# Design review: a nanobody against a trigger factor C-terminal domain-containing protein

Target sequence: MLQQVTVKTDDRKTLKPLLKSAIENEMKMVRLGLEHTRARLEDFEKKYQLSSEEFEHRLQSSESAETVDFSEWRMEIGMLKLLERQYKALEDAELD

Starting nanobody sequence: QVQLVESGGGLVQAGGSLRLSCAASERLSSFSGMGWFRQAPGKEREFVAAILWSGGLTDYADSVKGRFTISRDNNKNTISLQMNSLKPEDTAVYYCAARDLYRGSSGYEILVHWGQGTQVTVSS

The predicted pose of the binder on its target:
């Protein structure tokens, strides 16, 4: 269900197109971030011959020795999830 | 050289609260995101919470959701972690992390800066 966010202005005719442009520009930046995050996850998966999904499950089991790579891999998984949420919110936005 | 300095750790009884801070030597806008990780003795370093720079979207590990809140103060170049309803299982060294997207002349690279950590001990 769509939720509503209200922006009050004394010049809707000027503001609305600027907001639309700002959303489109932010989507471009988030898409670039998604590309970089996905590429890094592929690099980790290749290096350790393990999918990120299986790696994430292994961390919750708490049996792997700590390394800098594993902490950063976990961070990239988190970044992907956040960026995907951000992109969807921008993509689904309806300006009226 | 990015410097991250954590503070606010200590000893607290179960059910209590602590607030951790992480001061960055650069503007927070230099990082795509920041977060907190923790490591208990004999365990791997695990994710706790993160906050994106753009839009401030946050995420939390399931084990701390509803109890911990990450926030930032751009004027002070700090992020914070408010930890409520603490449990003995929260005992760990807590690390601040900042994710920097480096753009050199020939490509992109991601660099994560880590603090030295602050000890949190929750007694039962």
């Amino acid at each position: 269900m769509l939720q509503q966010v209200t922006v009050k202005t004394d010049d809707r005719k000027t503001l609305k197109p600027l907001l639309k442009s700002a959303i489109e520009n932010e989507m471009k930046m988030v898409r670039l971030g998604l590309e970089h995050t996905r590429a890094r996850l592929e690099d980790f998966e290749k290096k350790y011959q393990l999918s990120s999904e299986e790696f994430e499950h292994r961390l919750q089991s708490s049996e792997s020795a700590e390394t800098v790579d594993f902490s950063e891999w976990r961070m990239e998984i988190g970044m992907l999830k956040l960026l995907e949420r951000q992109y969807k919110a921008l993509e689904d936005a309806e300006l009226d | 050289q990015v410097q991250l300095v954590e503070s606010g750790g200590g000893l607290v009884q179960a059910g209590g609260s602590l607030r951790l801070s992480c001061a960055a030597s650069e503007r927070l806008s230099s990082f795509s995101g920041m977060g907190w990780f923790r490591q208990a003795p004999g365990k791997e370093r695990e994710f706790v919470a993160a906050i994106l720079w753009s839009g401030g979207l946050t995420d939390y590990a399931d084990s701390v959701k509803g109890r911990f809140t990450i926030s930032r103060d751009n004027n002070k170049n700090t992020i914070s972690l408010q930890m409520n309803s603490l449990k003995p299982e929260d005992t760990a060294v807590y690390y601040c992390a900042a994710r920097d997207l480096y753009r050199g002349s020939s490509g992109y690279e991601i660099l994560v800066h880590w603090g030295q950590g602050t000890q949190v001990t929750v007694s039962s």

The target was a bacterial trigger factor C-terminal domain-containing protein. Its largely helical site combined a hydrophobic patch (Met75, Met79, Leu82, Leu83) with polar residues including Glu26, His36, Thr37, Glu76, Arg85 and Gln86. The starting binder met it through CDR2, CDR3 and several framework residues. Numbering is sequential along each chain and follows no antibody scheme.

All structures and outcomes here were computed, not measured. Each candidate was compared with its parent, the best design up to that point.

## Leu52Tyr and Asp59Trp

What Leu52Tyr and Asp59Trp did together was reduce predicted binding. In the parent's CDR2, Leu52 lay against target Met79, Leu82 and Leu83, and Asp59 against target Leu82. The candidate could not be placed reliably. Two larger aromatic side chains may have crowded the patch, and neither edit was kept.

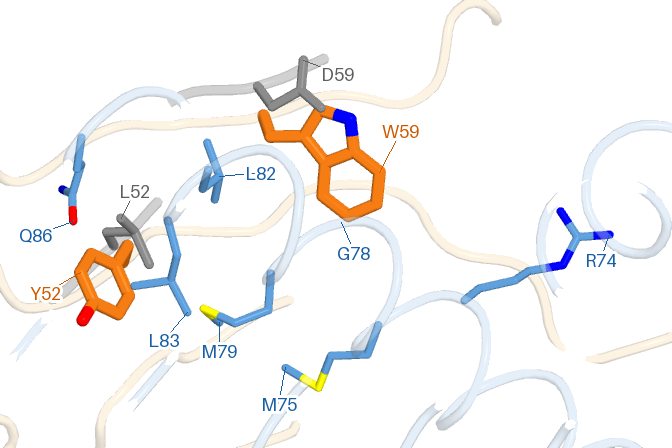
Leu52Tyr and Asp59Trp near target Met79, Leu82 and Leu83, with old side chains gray, new ones orange and target residues blue. Here and below, any dashes link polar atoms that lie close in one sampled model; the text counts only contacts that most of the models share.

## Asp59Phe and Leu101Arg

With Asp59Phe and Leu101Arg made, binding was expected to be poorer. The original residues touched target Leu82 and His36 respectively, but no dependable model showed what their replacements did. Either edit could have been responsible, and the parent stayed.

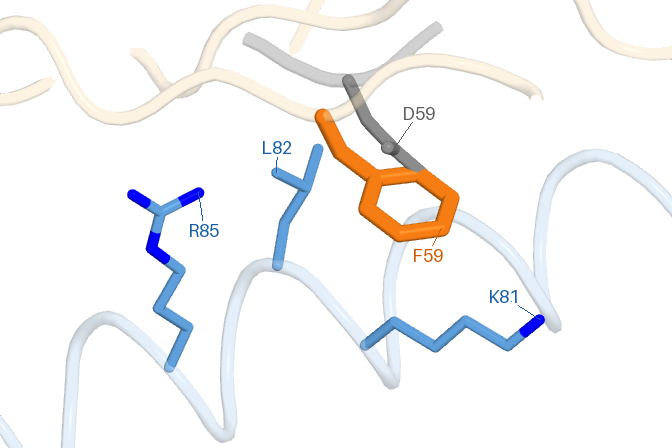
Asp59Phe beside target Lys81, Leu82 and Arg85.

## Tyr108Leu

Carrying Tyr108Leu, the binder was predicted to attach about as firmly as before. Leucine took over this CDR3 tyrosine's contact with target His36, suggesting that the ring was dispensable. Binder Arg45 gained a backbone hydrogen bond to target Arg74 without evident benefit. The edit was not adopted.

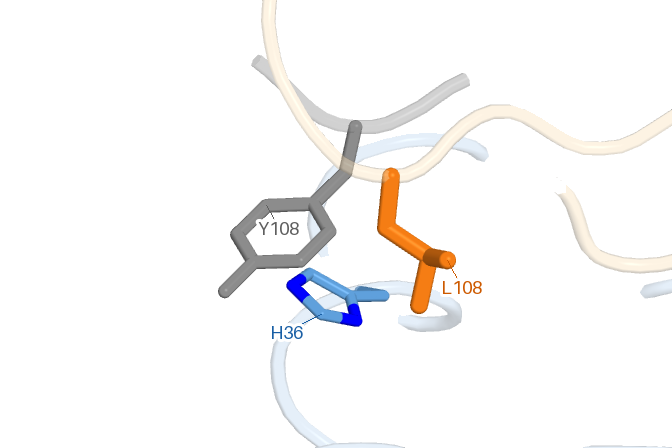
Tyr108Leu next to target His36.

## Tyr108Glu

The computed verdict on Tyr108Glu was essentially unchanged binding. Glutamate gave up the contact with target His36, and binder Ile110 lost target Glu76. Binder Tyr102 came to rest against that histidine instead, which may have compensated. Tyr108 was retained.

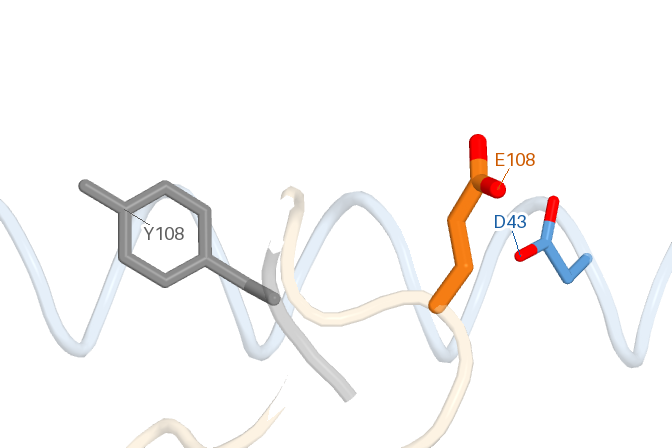
Tyr108Glu with target Asp43, the old binder superimposed on the new pose.

## Arg99Met

Arg99Met was worth a look, because it impaired predicted binding. In CDR3, Arg99 had formed a salt bridge with target Glu76 and a hydrogen bond to Thr37, while lying along the target's Met75 and Met79. Methionine offers a long nonpolar chain but cannot replace those polar links, which probably explains why the candidate had no convincing placement. It was dropped.

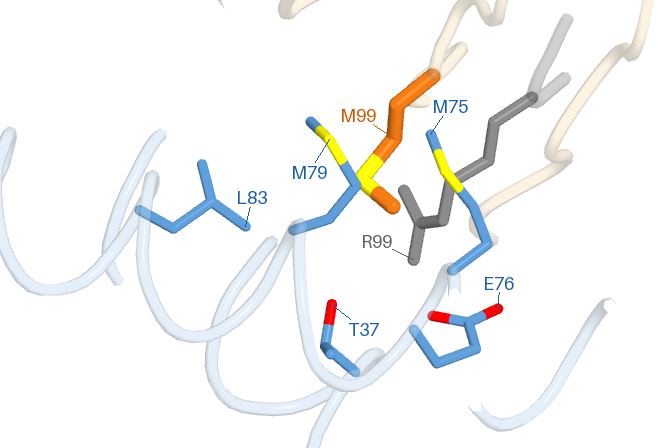
Arg99Met among target Thr37, Met75, Glu76 and Met79.

## Leu57Lys and Asp59Lys

When Leu57Lys and Asp59Lys were introduced into the parent's CDR2, modelled binding weakened. The old side chains had rested on target Arg85 and Leu82 respectively, and the new arrangement was uncertain. Added positive charge near target Lys81 and Arg85 may have been repelled. The parent stood.

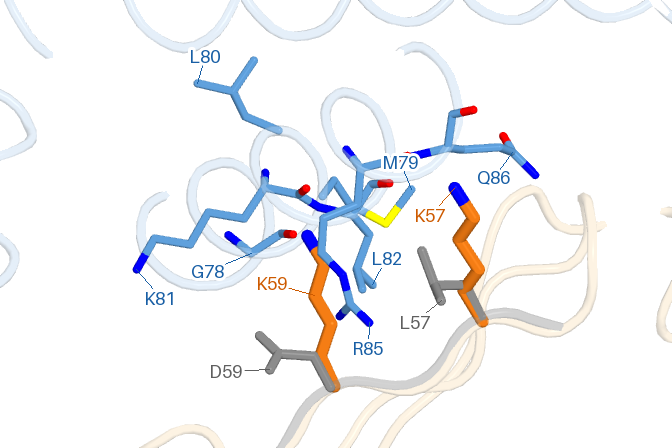
Leu57Lys and Asp59Lys near target Lys81, Leu82 and Arg85, with the candidate overlaid on the parent's pose.

## Leu101Asp

What Leu101Asp did was boost predicted binding. Leucine in CDR3 had simply leaned on target His36, whereas aspartate kept that contact and added a hydrogen bond. A carboxylate is a good acceptor for a histidine NH, so the gain plausibly came from this pairing. The candidate became the parent.

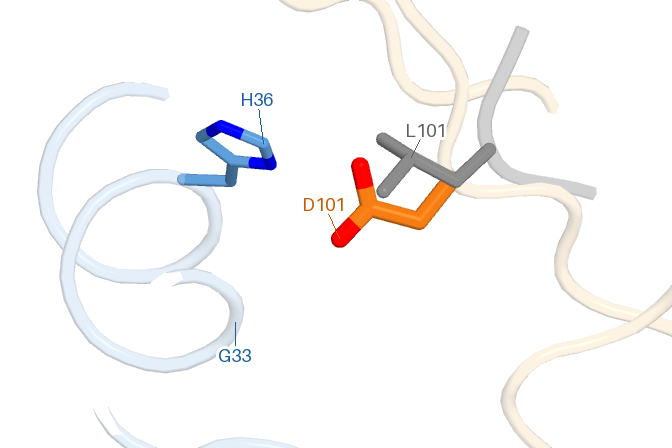
Leu101Asp beside target Gly33 and His36.

## Gly55Tyr

With Gly55Tyr made, binding was expected to be far poorer. This CDR2 glycine had only grazed target Gln86, and the tyrosine version yielded no trustworthy complex. The loop may need glycine's small size or backbone freedom, so the slim contact could have understated its role. Gly55 stayed.

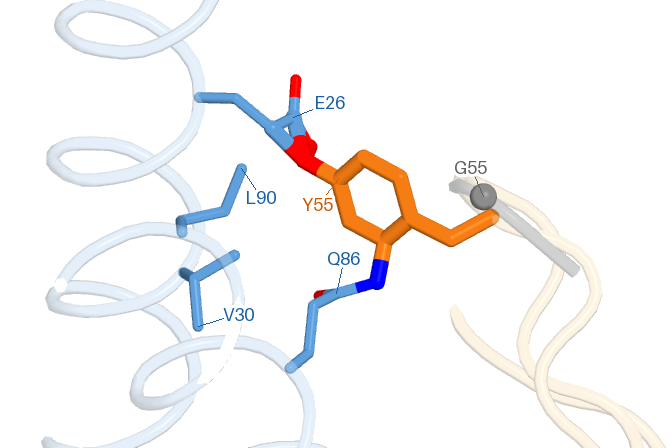
Gly55Tyr near target Glu26, Val30, Gln86 and Leu90.

## Gly35His and Tyr102Arg

Carrying Gly35His and Tyr102Arg, the binder was predicted to attach more firmly. In CDR1, His35 reached target Met75 and Met79, where glycine had made no lasting contact. CDR3 position 102 had no steady partner before or after. Filling space beside the methionines is the likelier explanation, though neither edit was tested alone.

Binder Trp114 also gained contact with target Met75 and a hydrogen bond to target Glu72, while losses included the backbone hydrogen bond from binder Thr58 to target Arg85. Both edits were carried forward.

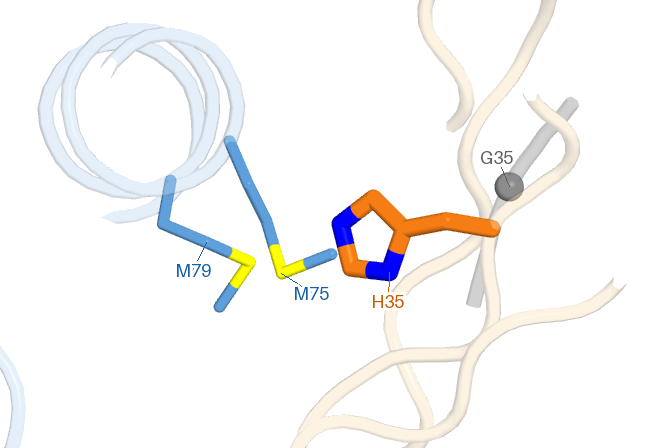
Gly35His beside target Met75 and Met79.

## Leu57Phe

The computed verdict on Leu57Phe was sharply reduced binding. Binder Leu57 had lain against target Arg85 and Gln86, and with phenylalanine no reliable arrangement emerged. The contacts did not explain so large a loss. The parent was unchanged.

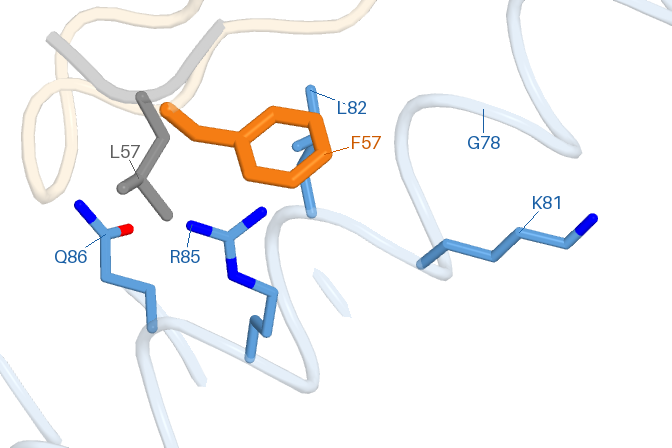
Leu57Phe near target Leu82, Arg85 and Gln86, with the candidate overlaid on the parent's pose.

## Phe31Asn and Leu57Phe

Pairing Phe31Asn with Leu57Phe was worth a look, because it hardly moved predicted binding. In CDR1, Phe31 had lacked a steady partner, but Asn31 hydrogen-bonded to the backbone of target Met29 and touched target Gly33. Binder Phe57 kept leucine's contacts with target Arg85 and Gln86, so the ring could fit. Asn31 apparently offset its cost, but the pair was not adopted.

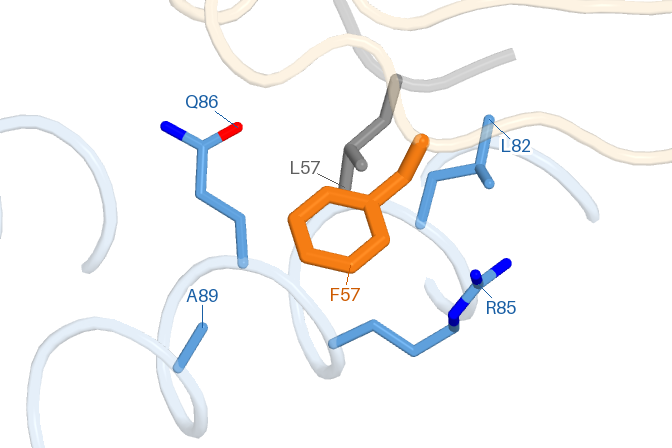
Leu57Phe among target Leu82, Arg85, Gln86 and Ala89.

## Ala97Val

When Ala97Val was introduced, modelled binding was left essentially unchanged. Valine turned a glancing CDR3 contact with target Met75 into a fuller one, but binder Trp114 lost its hold on target Met75 and Glu72. The changes may have cancelled out, and Ala97 remained.

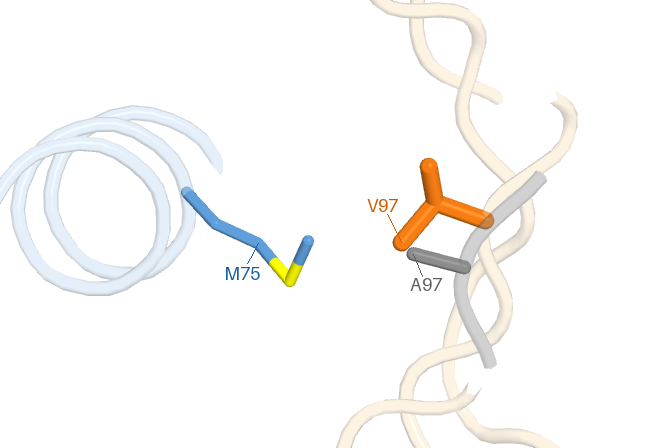
Ala97Val next to target Met75.

## Phe31Asn

What Phe31Asn did alone was boost predicted binding. Unlike phenylalanine, asparagine again hydrogen-bonded to the backbone of target Met29 and sat against target Gly33. Binder Thr58 also regained its backbone bond to target Arg85. A small amide seems suited to this spot, where the target's glycine leaves the helix backbone accessible. This candidate became the parent.

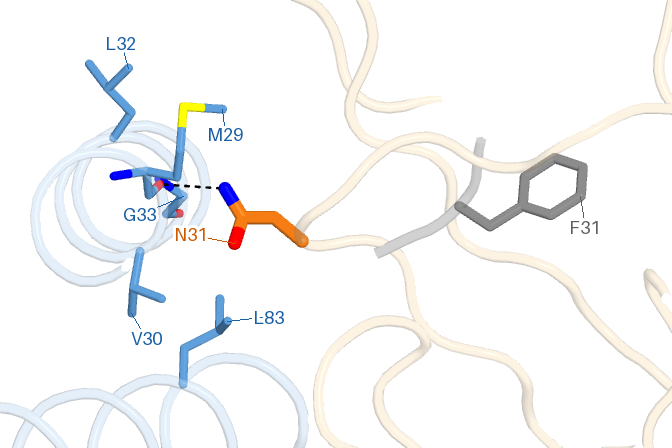
Phe31Asn near target Met29, Val30 and Gly33, with the old binder superimposed on the new pose.

## His35Asn and Asp101Gly

With His35Asn and Asp101Gly made, binding was expected to be poorer. The smaller Asn35 kept target Met75 but no longer reached Met79, and Gly101 lost both the contact and the hydrogen bond with target His36. Binder Asn31 also slipped off target Gly33. The cost could not be divided between the edits, and both were discarded.

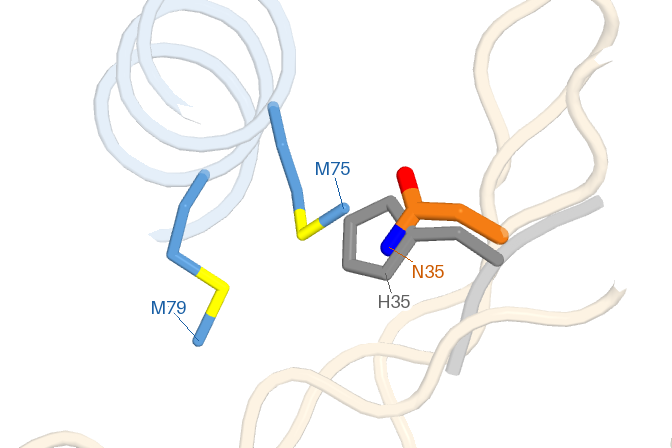
His35Asn beside target Met75 and Met79.

## Gly55Tyr and Thr58Asp

Carrying Gly55Tyr and Thr58Asp in CDR2, the binder was predicted to attach less firmly. Asp58 preserved the backbone bond to target Arg85. Tyr55 found no lasting partner, and neighbouring Ser54 lost its backbone bond to target Gln86. This fitted the idea that tyrosine disturbs the loop, although Asp58's share was unknown. Neither edit was kept.

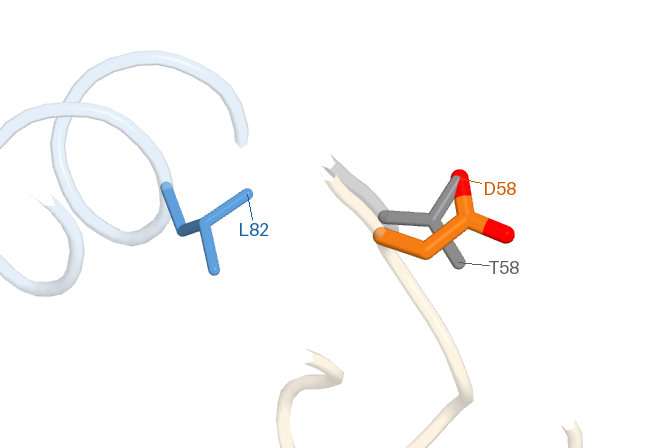
Thr58Asp near target Leu82.

## Ala50Val and Arg99Gln

The computed verdict on Ala50Val with Arg99Gln was reduced binding. In CDR2, Val50 pressed against target Leu82, which alanine had only brushed. The shorter, neutral Gln99 lost the salt bridge to target Glu76 and the hydrogen bond to Thr37, and merely skimmed the methionines. Those losses probably outweighed any benefit from valine. The parent stayed.

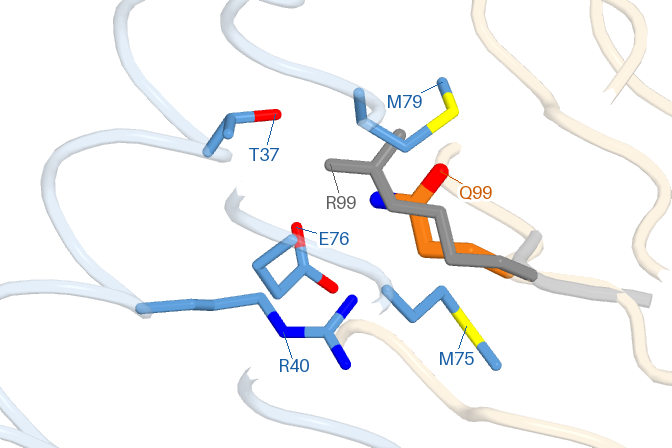
Arg99Gln among target Thr37, Arg40, Met75, Glu76 and Met79.

## Arg99Ser

Arg99Ser was worth a look, because it severely impaired predicted binding. The candidate could not be positioned with confidence. Serine lacks both the charge that paired with target Glu76 and the length that covered target Met75 and Met79, which may be why it cost more than methionine had. Arg99 was retained.

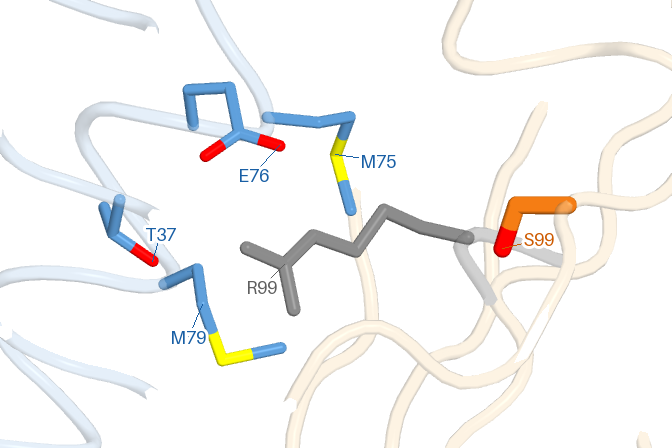
Arg99Ser with target Thr37, Met75, Glu76 and Met79.

## Gly33Met

When Gly33Met was introduced into the parent's CDR1, modelled binding weakened greatly. Glycine had scarcely reached target Met79, while methionine contacted both it and target Leu82. However, binder Asn31 lost target Met29 and Gly33, and binder His35 lost target Met79. The added bulk seemingly displaced more useful neighbours, and the edit was dropped.

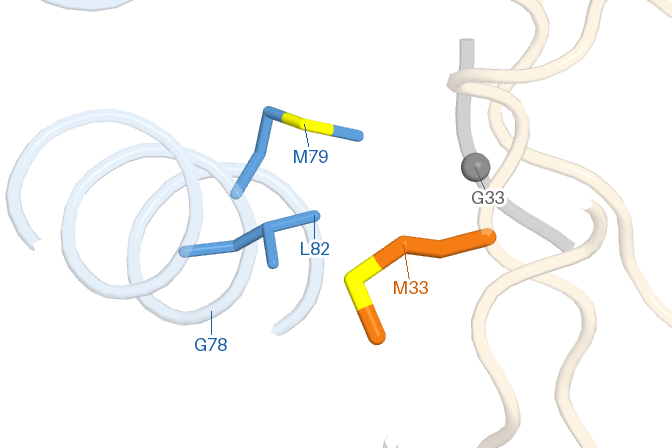
Binder Gly33Met near target Gly78, Met79 and Leu82.

## The resulting design and what the target wants

The best design carried Phe31Asn, Gly35His, Leu101Asp and Tyr102Arg. It was predicted to bind far better than the start, with a confidently modelled interface.

Final sequence: QVQLVESGGGLVQAGGSLRLSCAASERLSSNSGMHWFRQAPGKEREFVAAILWSGGLTDYADSVKGRFTISRDNNKNTISLQMNSLKPEDTAVYYCAARDDRRGSSGYEILVHWGQGTQVTVSS

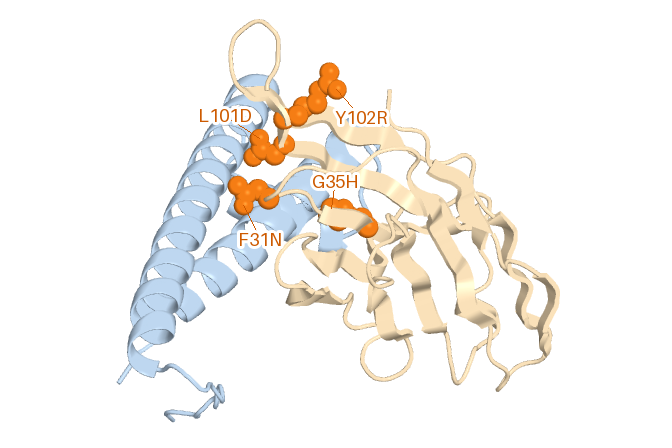
The whole final complex, with the target pale blue, the binder pale orange and side chains that differ from the start as orange spheres.

The predictions favored covering the target's hydrophobic patch while making specific polar bonds around it. Binder Arg99 did both, with a long, positive side chain that crossed the methionines and reached target Glu76 and Thr37. Every candidate that replaced it fell behind. A small amide at binder position 31 suited the backbone of target Met29, and a carboxylate at 101 suited target His36. Binder His35, favored only as tested alongside Arg102, joined Phe37, Leu52, Val112 and Trp114 over the patch, while Ser54 and Thr58 hydrogen-bonded at its edge.

The predictions also favored keeping glycine at binder positions 33 and 55 and leucine at 57, whereas 108 tolerated both leucine and glutamate. They argued against adding aromatic bulk or lysines to CDR2, though much of that evidence came from paired edits. Extra hydrophobic contact brought no predicted gain when it cost the binder existing hydrogen bonds, as with Ala97Val and Gly33Met.